# Substitutions in a helical minibinder against a DUF4440 protein

The surface covered by this binder combined helices, strands and neighbouring loops of a DUF4440 domain-containing protein from Desulfuromonadia. It presented leucines, aromatic rings and a methionine, along with several charged side chains. Every structure and outcome below was computed, and none came from a binding experiment.

Target sequence: MRSLLALLALLCLAGCSTERRAVEDVMRLREKALATADAPLYASLLSSAYRDKGKDYTAERAELEGMIRGFGPVSYRSLDRTVTVHGADATVAGRYALKVTFRGRPLELAGEETIHLHRETGGWKIVGGL

Starting binder, 67 residues: SEEERIQHTKEQIADALEFLTDMAKIPDPSKRPKIIIKFILSFLKMNLEYMTDEQKELREKLVEIHQ

Structure prediction before any mutation:
């Protein structure tokens, strides 16, 4: 009985660390997709059930495509990141630096974000906060 | 120094306002980069204390234009 409980506790701890790393990988891929203007990669990180502030997956994807057409690559860099995982739900909160170029004018800004993710069959997907 | 950080923020505010003004000149709103505009508007909201009254008035107009 005690040995089974200890084994189950160890498996739970390893699972939490693994899930946190998987969420961090999604966030790293998001940064890469923005930096390389890779719309298919960015779209693959969004849940088909995405819904936030009246926008669904289709609308969010269309806005990304419009942004890429207007600006090209977007330099996004996470300055800090706190990942919280609760079951199949995760939150990524932190500060970022954003650099864009428009009509030859560079702009570098810092801000805060809170990104919501949900674990699906295909991995962790972004479900809100964009 | 603190003075240098504040001066950089003020320069970024001026650049942000100019950028939003330039984006407002794009005739078709669907061609404006809404994700970046939202981030820039959030940056301005978080840094109101470093803006002049004239800049705050311009910001309010830009918020309305880009909504």
């Amino acid at each position: 009985m005690r040995s089974l409980l200890a084994l189950l506790a160890l498996l739970c701890l390893a699972g939490c660390s693994t899930e946190r790393r998987a969420v961090e990988d999604v966030m790293r891929l998001r940064e890469k997709a923005l930096a390389t203007a890779d719309a298919p990669l960015y779209a693959s990180l969004l849940s088909s059930a995405y819904r936030d502030k009246g926008k669904d997956y289709t609308a969010e994807r269309a806005e990304l495509e419009g942004m890429i057409r207007g600006f090209g690559p977007v330099s996004y860099r996470s300055l800090d990141r706190t990942v919280t995982v609760h079951g199949a739900d995760a939150t990524v909160a932190g500060r970022y630096a954003l650099k864009v170029t428009f009509r030859g004018r560079p702009l570098e800004l810092a801000g805060e974000e809170t990104i919501h993710l949900h674990r699906e069959t295909g991995g962790w997907k972004i479900v809100g906060g964009l | 120094s603190e003075e240098e950080r504040i001066q950089h923020t003020k320069e970024q505010i001026a650049d942000a306002l100019e950028f939003l003004t330039d984006m407002a000149k794009i005739p078709d709103p669907s061609k404006r980069p809404k994700i970046i505009i939202k981030f820039i508007l959030s940056f301005l909201k978080m840094n109101l204390e470093y803006m002049t009254d004239e800049q705050k008035e311009l910001r309010e107009k830009l918020v309305e234009i880009h909504q």

The binder met the target mainly through two helices. Helix 1 lay near target F102, R105, L107 and E108, while helix 2 reached from target M67 and F71 across to L98 and L109. Each step was made on the incumbent, the best design up to that point, and compared with it. All substitutions were in the binder.

## Step 1: A16F/F39W/F43E

In helix 1, A16 had no stable partner, while in helix 2, F39 rested against target L98 and F43 against target L109. The predicted effect of replacing all three was negative, and the variant could not be placed reliably. Added bulk or a carboxylate beside a leucine could have been responsible, but the substitutions were not separated.

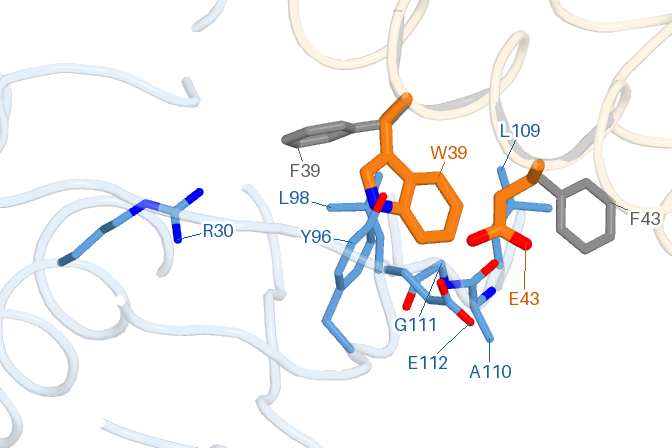
F39W and F43E overlaid on the earlier pose near target Y96, L98 and L109, with old side chains in gray, new ones in orange and target residues in blue. In every panel, a dashed line is a polar contact in that particular model; the text follows the consensus of the predictions, so the two can differ.

## Step 2: F43W

Tryptophan replaced the helix 2 phenylalanine that contacted target L109. The ranking hardly moved, so the starting design remained the incumbent. W43 met the same leucine, suggesting that a larger ring fitted there but added little.

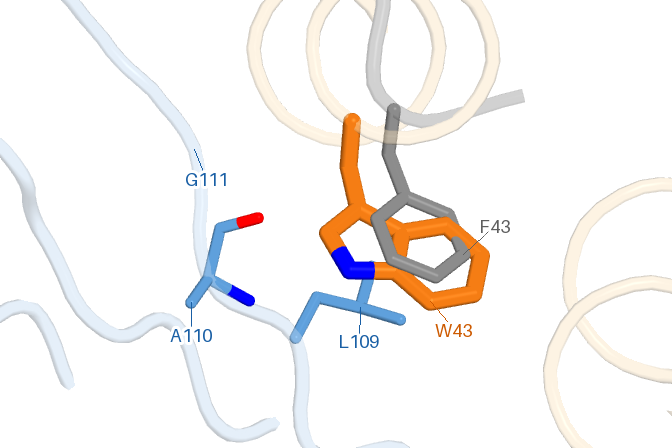
F43W beside target L109, A110 and G111.

## Step 3: F43L

The same ring against target L109 was exchanged for leucine. This variant ranked lower, had no dependable pose and was dropped. Since tryptophan had been tolerated, the position probably needed a broad aromatic face, which leucine lacks despite being hydrophobic.

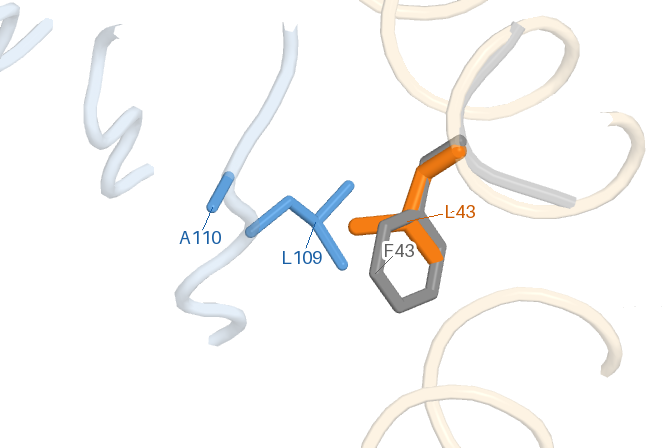
F43L overlaid on the earlier pose near target L109 and A110.

## Step 4: D22E/I35L/Y50H

D22 in helix 1 only grazed target R103. In helix 2, I35 lay against target E63 and M67, and Y50 had no lasting contact. Predicted binding was essentially unchanged, and the set was not kept.

In a shifted pose, E22 contacted target F102 and formed a salt bridge with R103, L35 met target L34 and M67, and H50 stayed unengaged. Binder E18 and I36 also gained partners, but I40 lost target L107, so gains and losses may have cancelled.

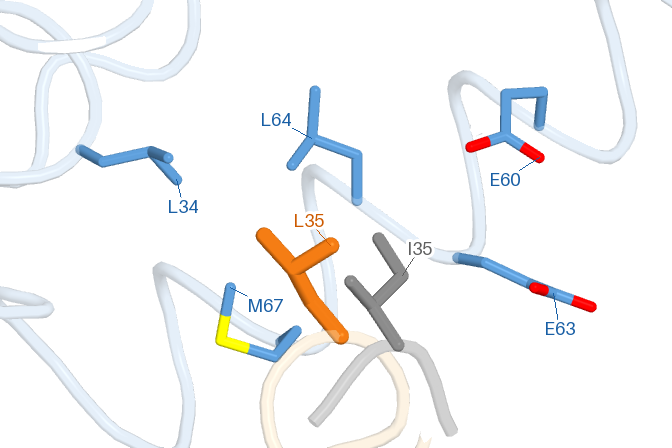
I35L among target L34, E63, L64 and M67.

## Step 5: E18S

Serine replaced E18, which formed a salt bridge from helix 1 to target R105. The predicted effect was neutral, and the incumbent stayed. S18 hydrogen-bonded to that arginine while binder D22 took over the salt bridge, which plausibly compensated for the missing charge.

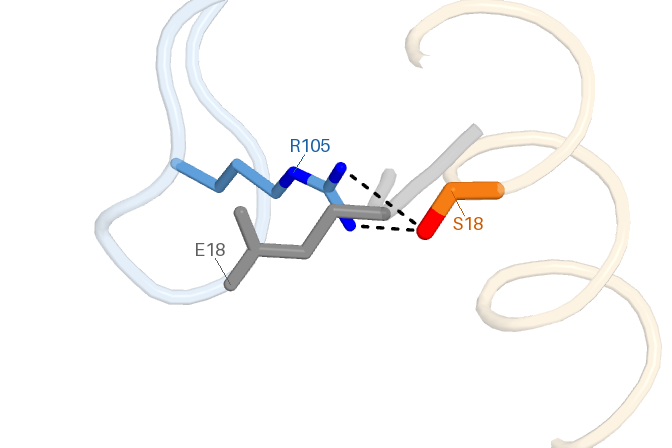
E18S next to target R105.

## Step 6: D15F

D15 in helix 1, in marginal contact with target L107, became phenylalanine. The modelled interaction got stronger, making this variant the incumbent.

F15 nestled against target F102, R105, P106 and L107. Elsewhere, D22 paired with target R103, I35 reached target L64, and F39 reached target Y76. Aspartate is costly to remove from water, and a ring probably suited this largely nonpolar patch better.

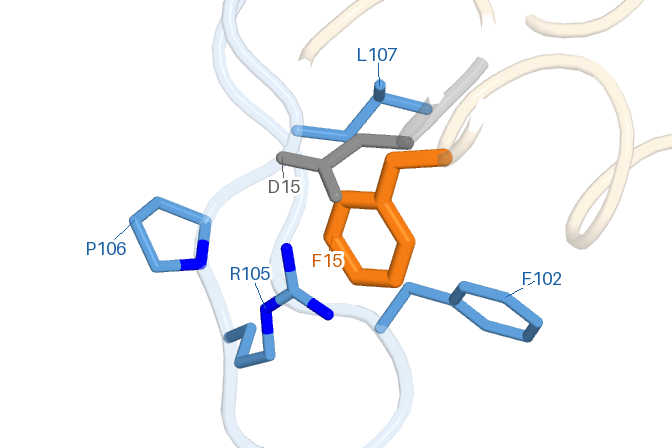
D15F with target F102, R105, P106 and L107.

## Step 7: D22E

D22, now touching target F102 and salt-bridged to R103, was lengthened by one methylene. The variant ranked level with the incumbent and was not retained. E22 kept both interactions and added packing against target R103, while binder P33 lost target M67. Either acid apparently had enough reach.

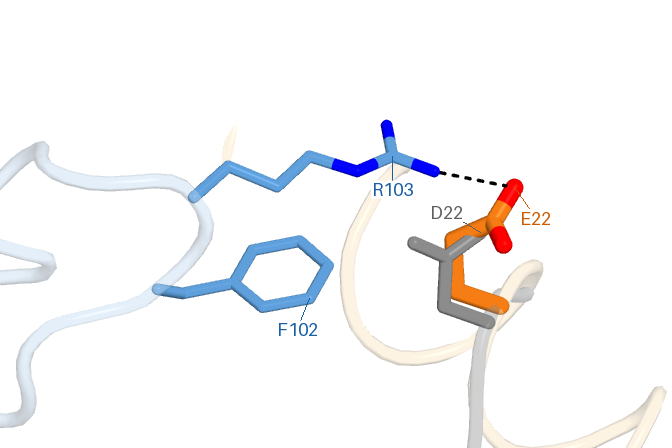
D22E beside target F102 and R103.

## Step 8: E18G/F19S/F39I

In helix 1, E18 paired with target R103, and F19 sat among target F71, F102 and L107. In helix 2, F39 contacted target Y76, Y96 and L98. Together, the substitutions were predicted to impair binding severely, and they were discarded.

No reliable pose emerged. Losing the ring at position 19 may have left a gap, and glycine can destabilize a helix, but no single substitution could be blamed.

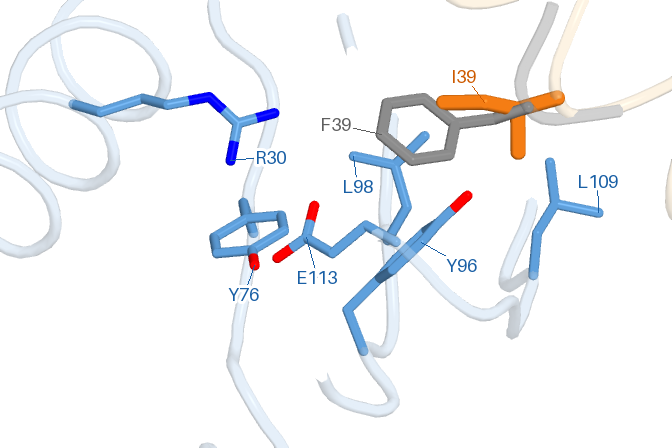
F39I near target Y76, Y96, L98 and L109.

## Step 9: P33L/K38M/F43I

The loop residue P33 touched target M67 and F71. In helix 2, K38 hydrogen-bonded to the backbone of target L130 while lying near the like-charged K55, and F43 covered target L109. The variant ranked far lower, so the incumbent stood.

Its placement was uncertain. Any relief of charge repulsion was perhaps outweighed by losing the rigid proline, the lysine's hydrogen bond or the aromatic ring.

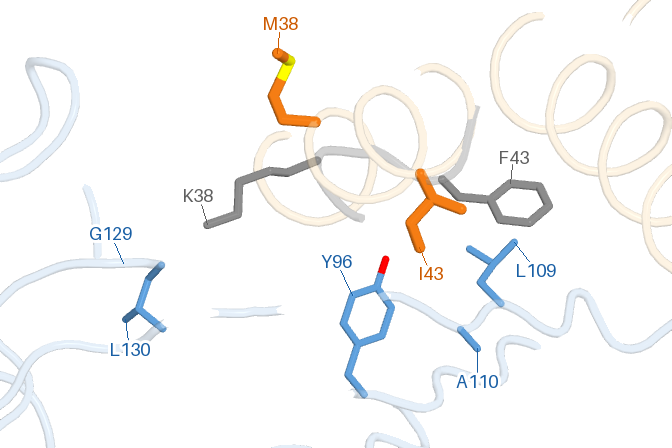
F43I and K38M overlaid on the earlier pose near target Y96, L109, G129 and L130.

## Step 10: F43L

Leucine again replaced the ring against target L109, this time with binder F15 present. The predicted effect was negative, and F43 stayed. There was no trustworthy pose to inspect, but the added helix 1 contacts apparently had not removed the aromatic preference at position 43.

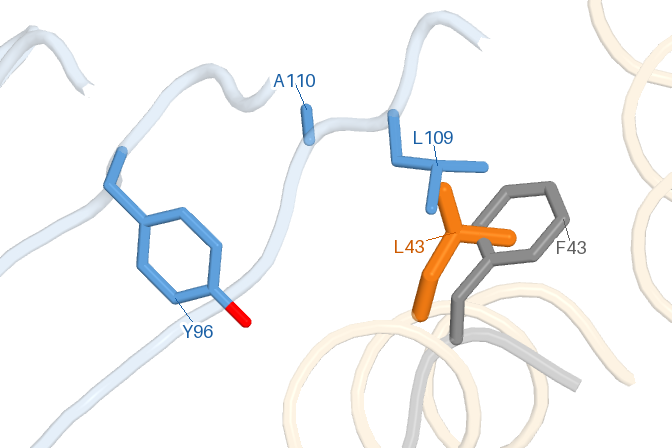
F43L near target Y96, L109 and A110.

## Step 11: F39N

Asparagine replaced F39, which lay against target Y76, Y96 and L98 and hydrogen-bonded to Y96 through its backbone. The modelled interaction got weaker, and the substitution was left behind.

N39 hydrogen-bonded to target Y96 and still touched L98, but no longer Y76. In helix 1, Q12 lost packing with target E108, and F15 with target P106. The amide may have fitted this partly nonpolar site poorly and disturbed the binder's seating.

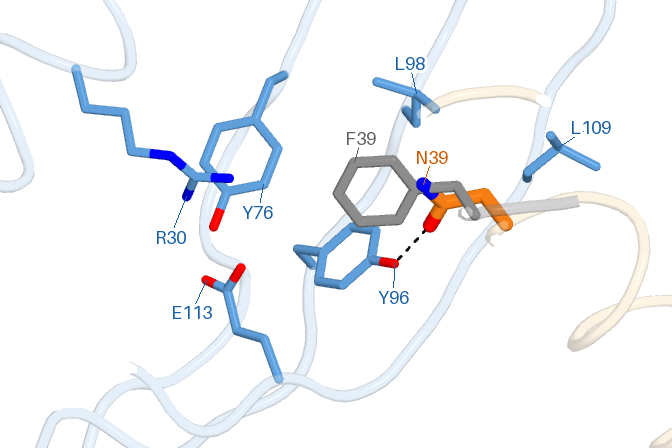
F39N among target Y76, Y96, L98 and L109.

## Step 12: F15W

F15, in contact with target F102, R105, P106 and L107, was enlarged to tryptophan. This was predicted to impair binding, so phenylalanine was retained. Without a dependable pose the cause was unclear, although the patch may have suited a single ring better than either a small acid or a bulky indole.

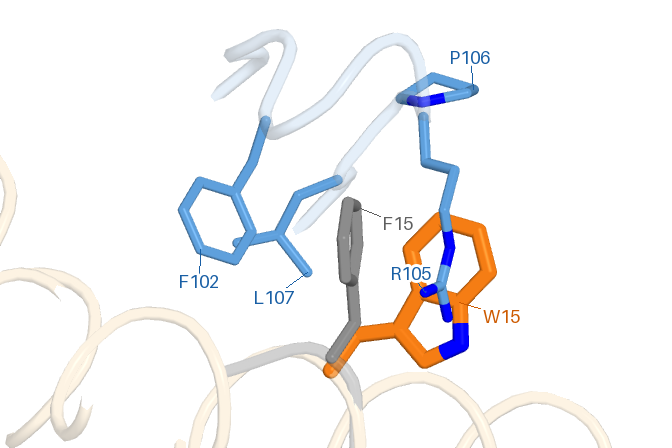
F15W with target F102, R105, P106 and L107.

## Step 13: Q12E/F19I/I40K

Q12 in helix 1 hydrogen-bonded to the backbone of target E108, and F19 contacted target F71, F102 and L107. I40 in helix 2 leaned on target L107 and L109. The predicted effect was strongly negative, and the incumbent was unchanged.

The binding mode was unresolved. Each substitution carried a plausible cost: glutamate lacks glutamine's hydrogen-bond donor, isoleucine offers less surface than phenylalanine, and lysine would bring a charge against leucines.

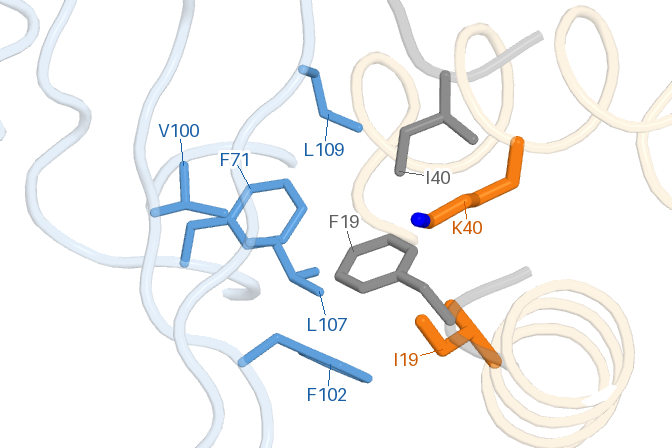
F19I and I40K near target F71, V100, F102, L107 and L109.

## Step 14: I40A

The isoleucine against target L107 and L109 was trimmed to alanine. The variant ranked far higher and became the incumbent.

A40 only brushed target L109, while H8 gained a hydrogen bond to target E108 and I35 gained contact with target E63. These contacts alone hardly explained so large an effect. Possibly the branched isoleucine had crowded the target strand, and the small, helix-favoring alanine let the binder settle.

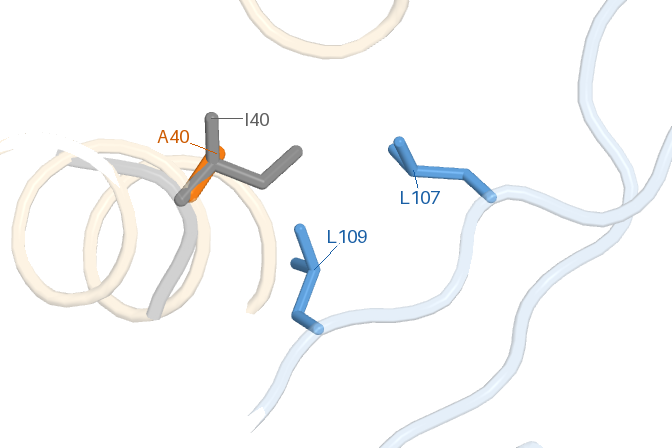
I40A beside target L107 and L109.

## Step 15: F39S

With A40 next door, serine replaced the ring that contacted target Y76, Y96 and L98. The predicted effect was positive, and S39 was carried forward.

It hydrogen-bonded to target Y96 and touched L109. A40 now sat against that leucine too, and Q12 gained a hydrogen bond to the backbone of target P106, although binder I35 and K38 lost some contacts. A very small polar residue may have allowed a closer fit along the strand. Asparagine had been tested beside I40, however, so its opposite result could have reflected either its size or its neighbour.

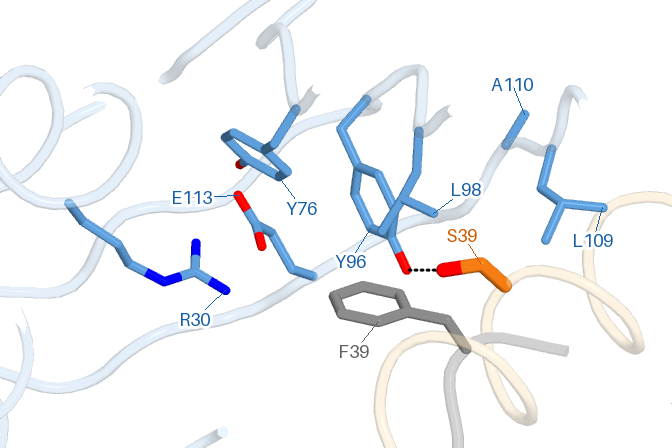
F39S among target Y76, Y96, L98 and L109.

## Step 16: Q7A/D22E/I35L

In helix 1, Q7 had no persistent partner, while D22 touched target F102 and paired with R103. I35 in helix 2 contacted target M67 and L98. The combination was predicted to improve binding, and all three substitutions entered the incumbent.

A7 stayed unengaged, E22 kept the aspartate's partners, and L35 added target L34. The backbone of binder K34 also gained a hydrogen bond to target E63. Extra packing or greater helix propensity might have helped, but the credit belonged to the set. D22E and I35L had brought no gain alongside Y50H in step 4, so Q7A or the changed background may have mattered.

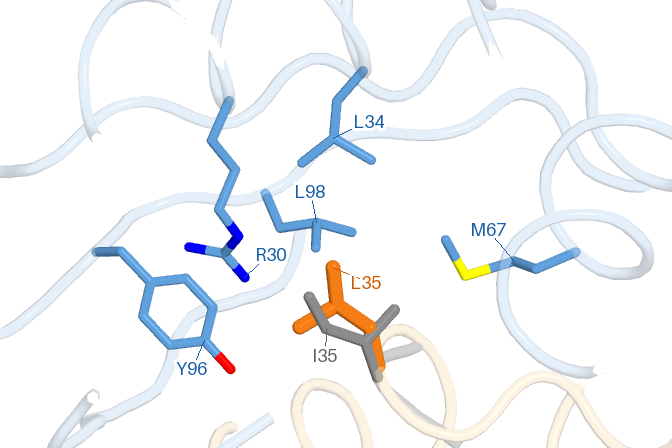
I35L near target L34, M67, Y96 and L98.

## Step 17: K34H

Binder K34 in helix 2 formed a salt bridge with target E60, hydrogen-bonded with target E63 and L130, and lay near target K55. With histidine there, the modelled interaction was about as strong as before, and lysine was kept. H34 only skimmed target K55, E63 and L130. Reduced repulsion may have offset the lost polar contacts.

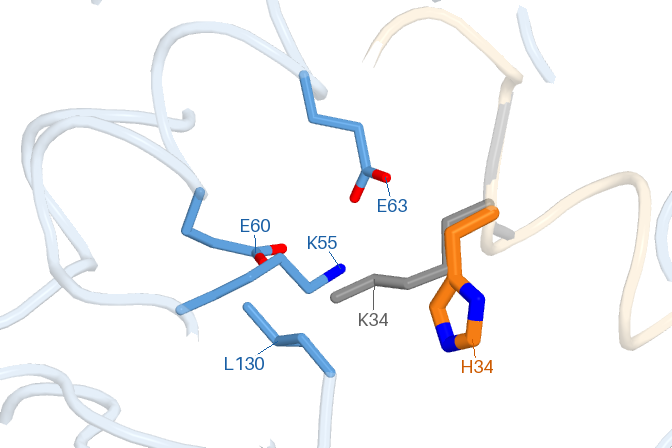
K34H among target K55, E60, E63 and L130.

## The resulting design

The best design overall came from step 16. It carried Q7A/D15F/D22E/I35L/F39S/I40A and ranked far higher than the start, with a well-defined predicted interface.

Final sequence: SEEERIAHTKEQIAFALEFLTEMAKIPDPSKRPKLIIKSALSFLKMNLEYMTDEQKELREKLVEIHQ

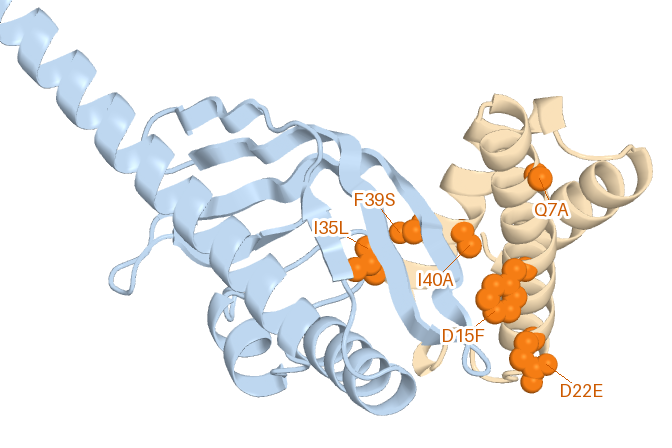
The whole final complex, with the target in pale blue, the binder in pale orange and side chains that differ from the start as orange spheres.

## What this target wanted from a binder

On helix 1, the predictions favored phenylalanine at position 15, which joined F19 in covering target F102 and L107. Around this core, H8 and Q12 hydrogen-bonded to the target strand, and glutamates at 11, 18 and 22 paired with target R105 or R103. Serine was tolerated at 18, and either acid at 22.

On helix 2, they favored small residues in the middle: alanine at 40 facing target L109 and, alongside it, serine at 39 bonding to target Y96. Larger hydrophobic residues flanked this pair, with L35 and I36 against target M67 and an aromatic ring at 43 against target L109.

The predictions argued against tryptophan at 15, leucine at 43, isoleucine at 40 and, at least beside that isoleucine, asparagine at 39. Removing the ring at 19 or placing a charge at 40 or 43 also looked risky, though those changes were tested only in combinations.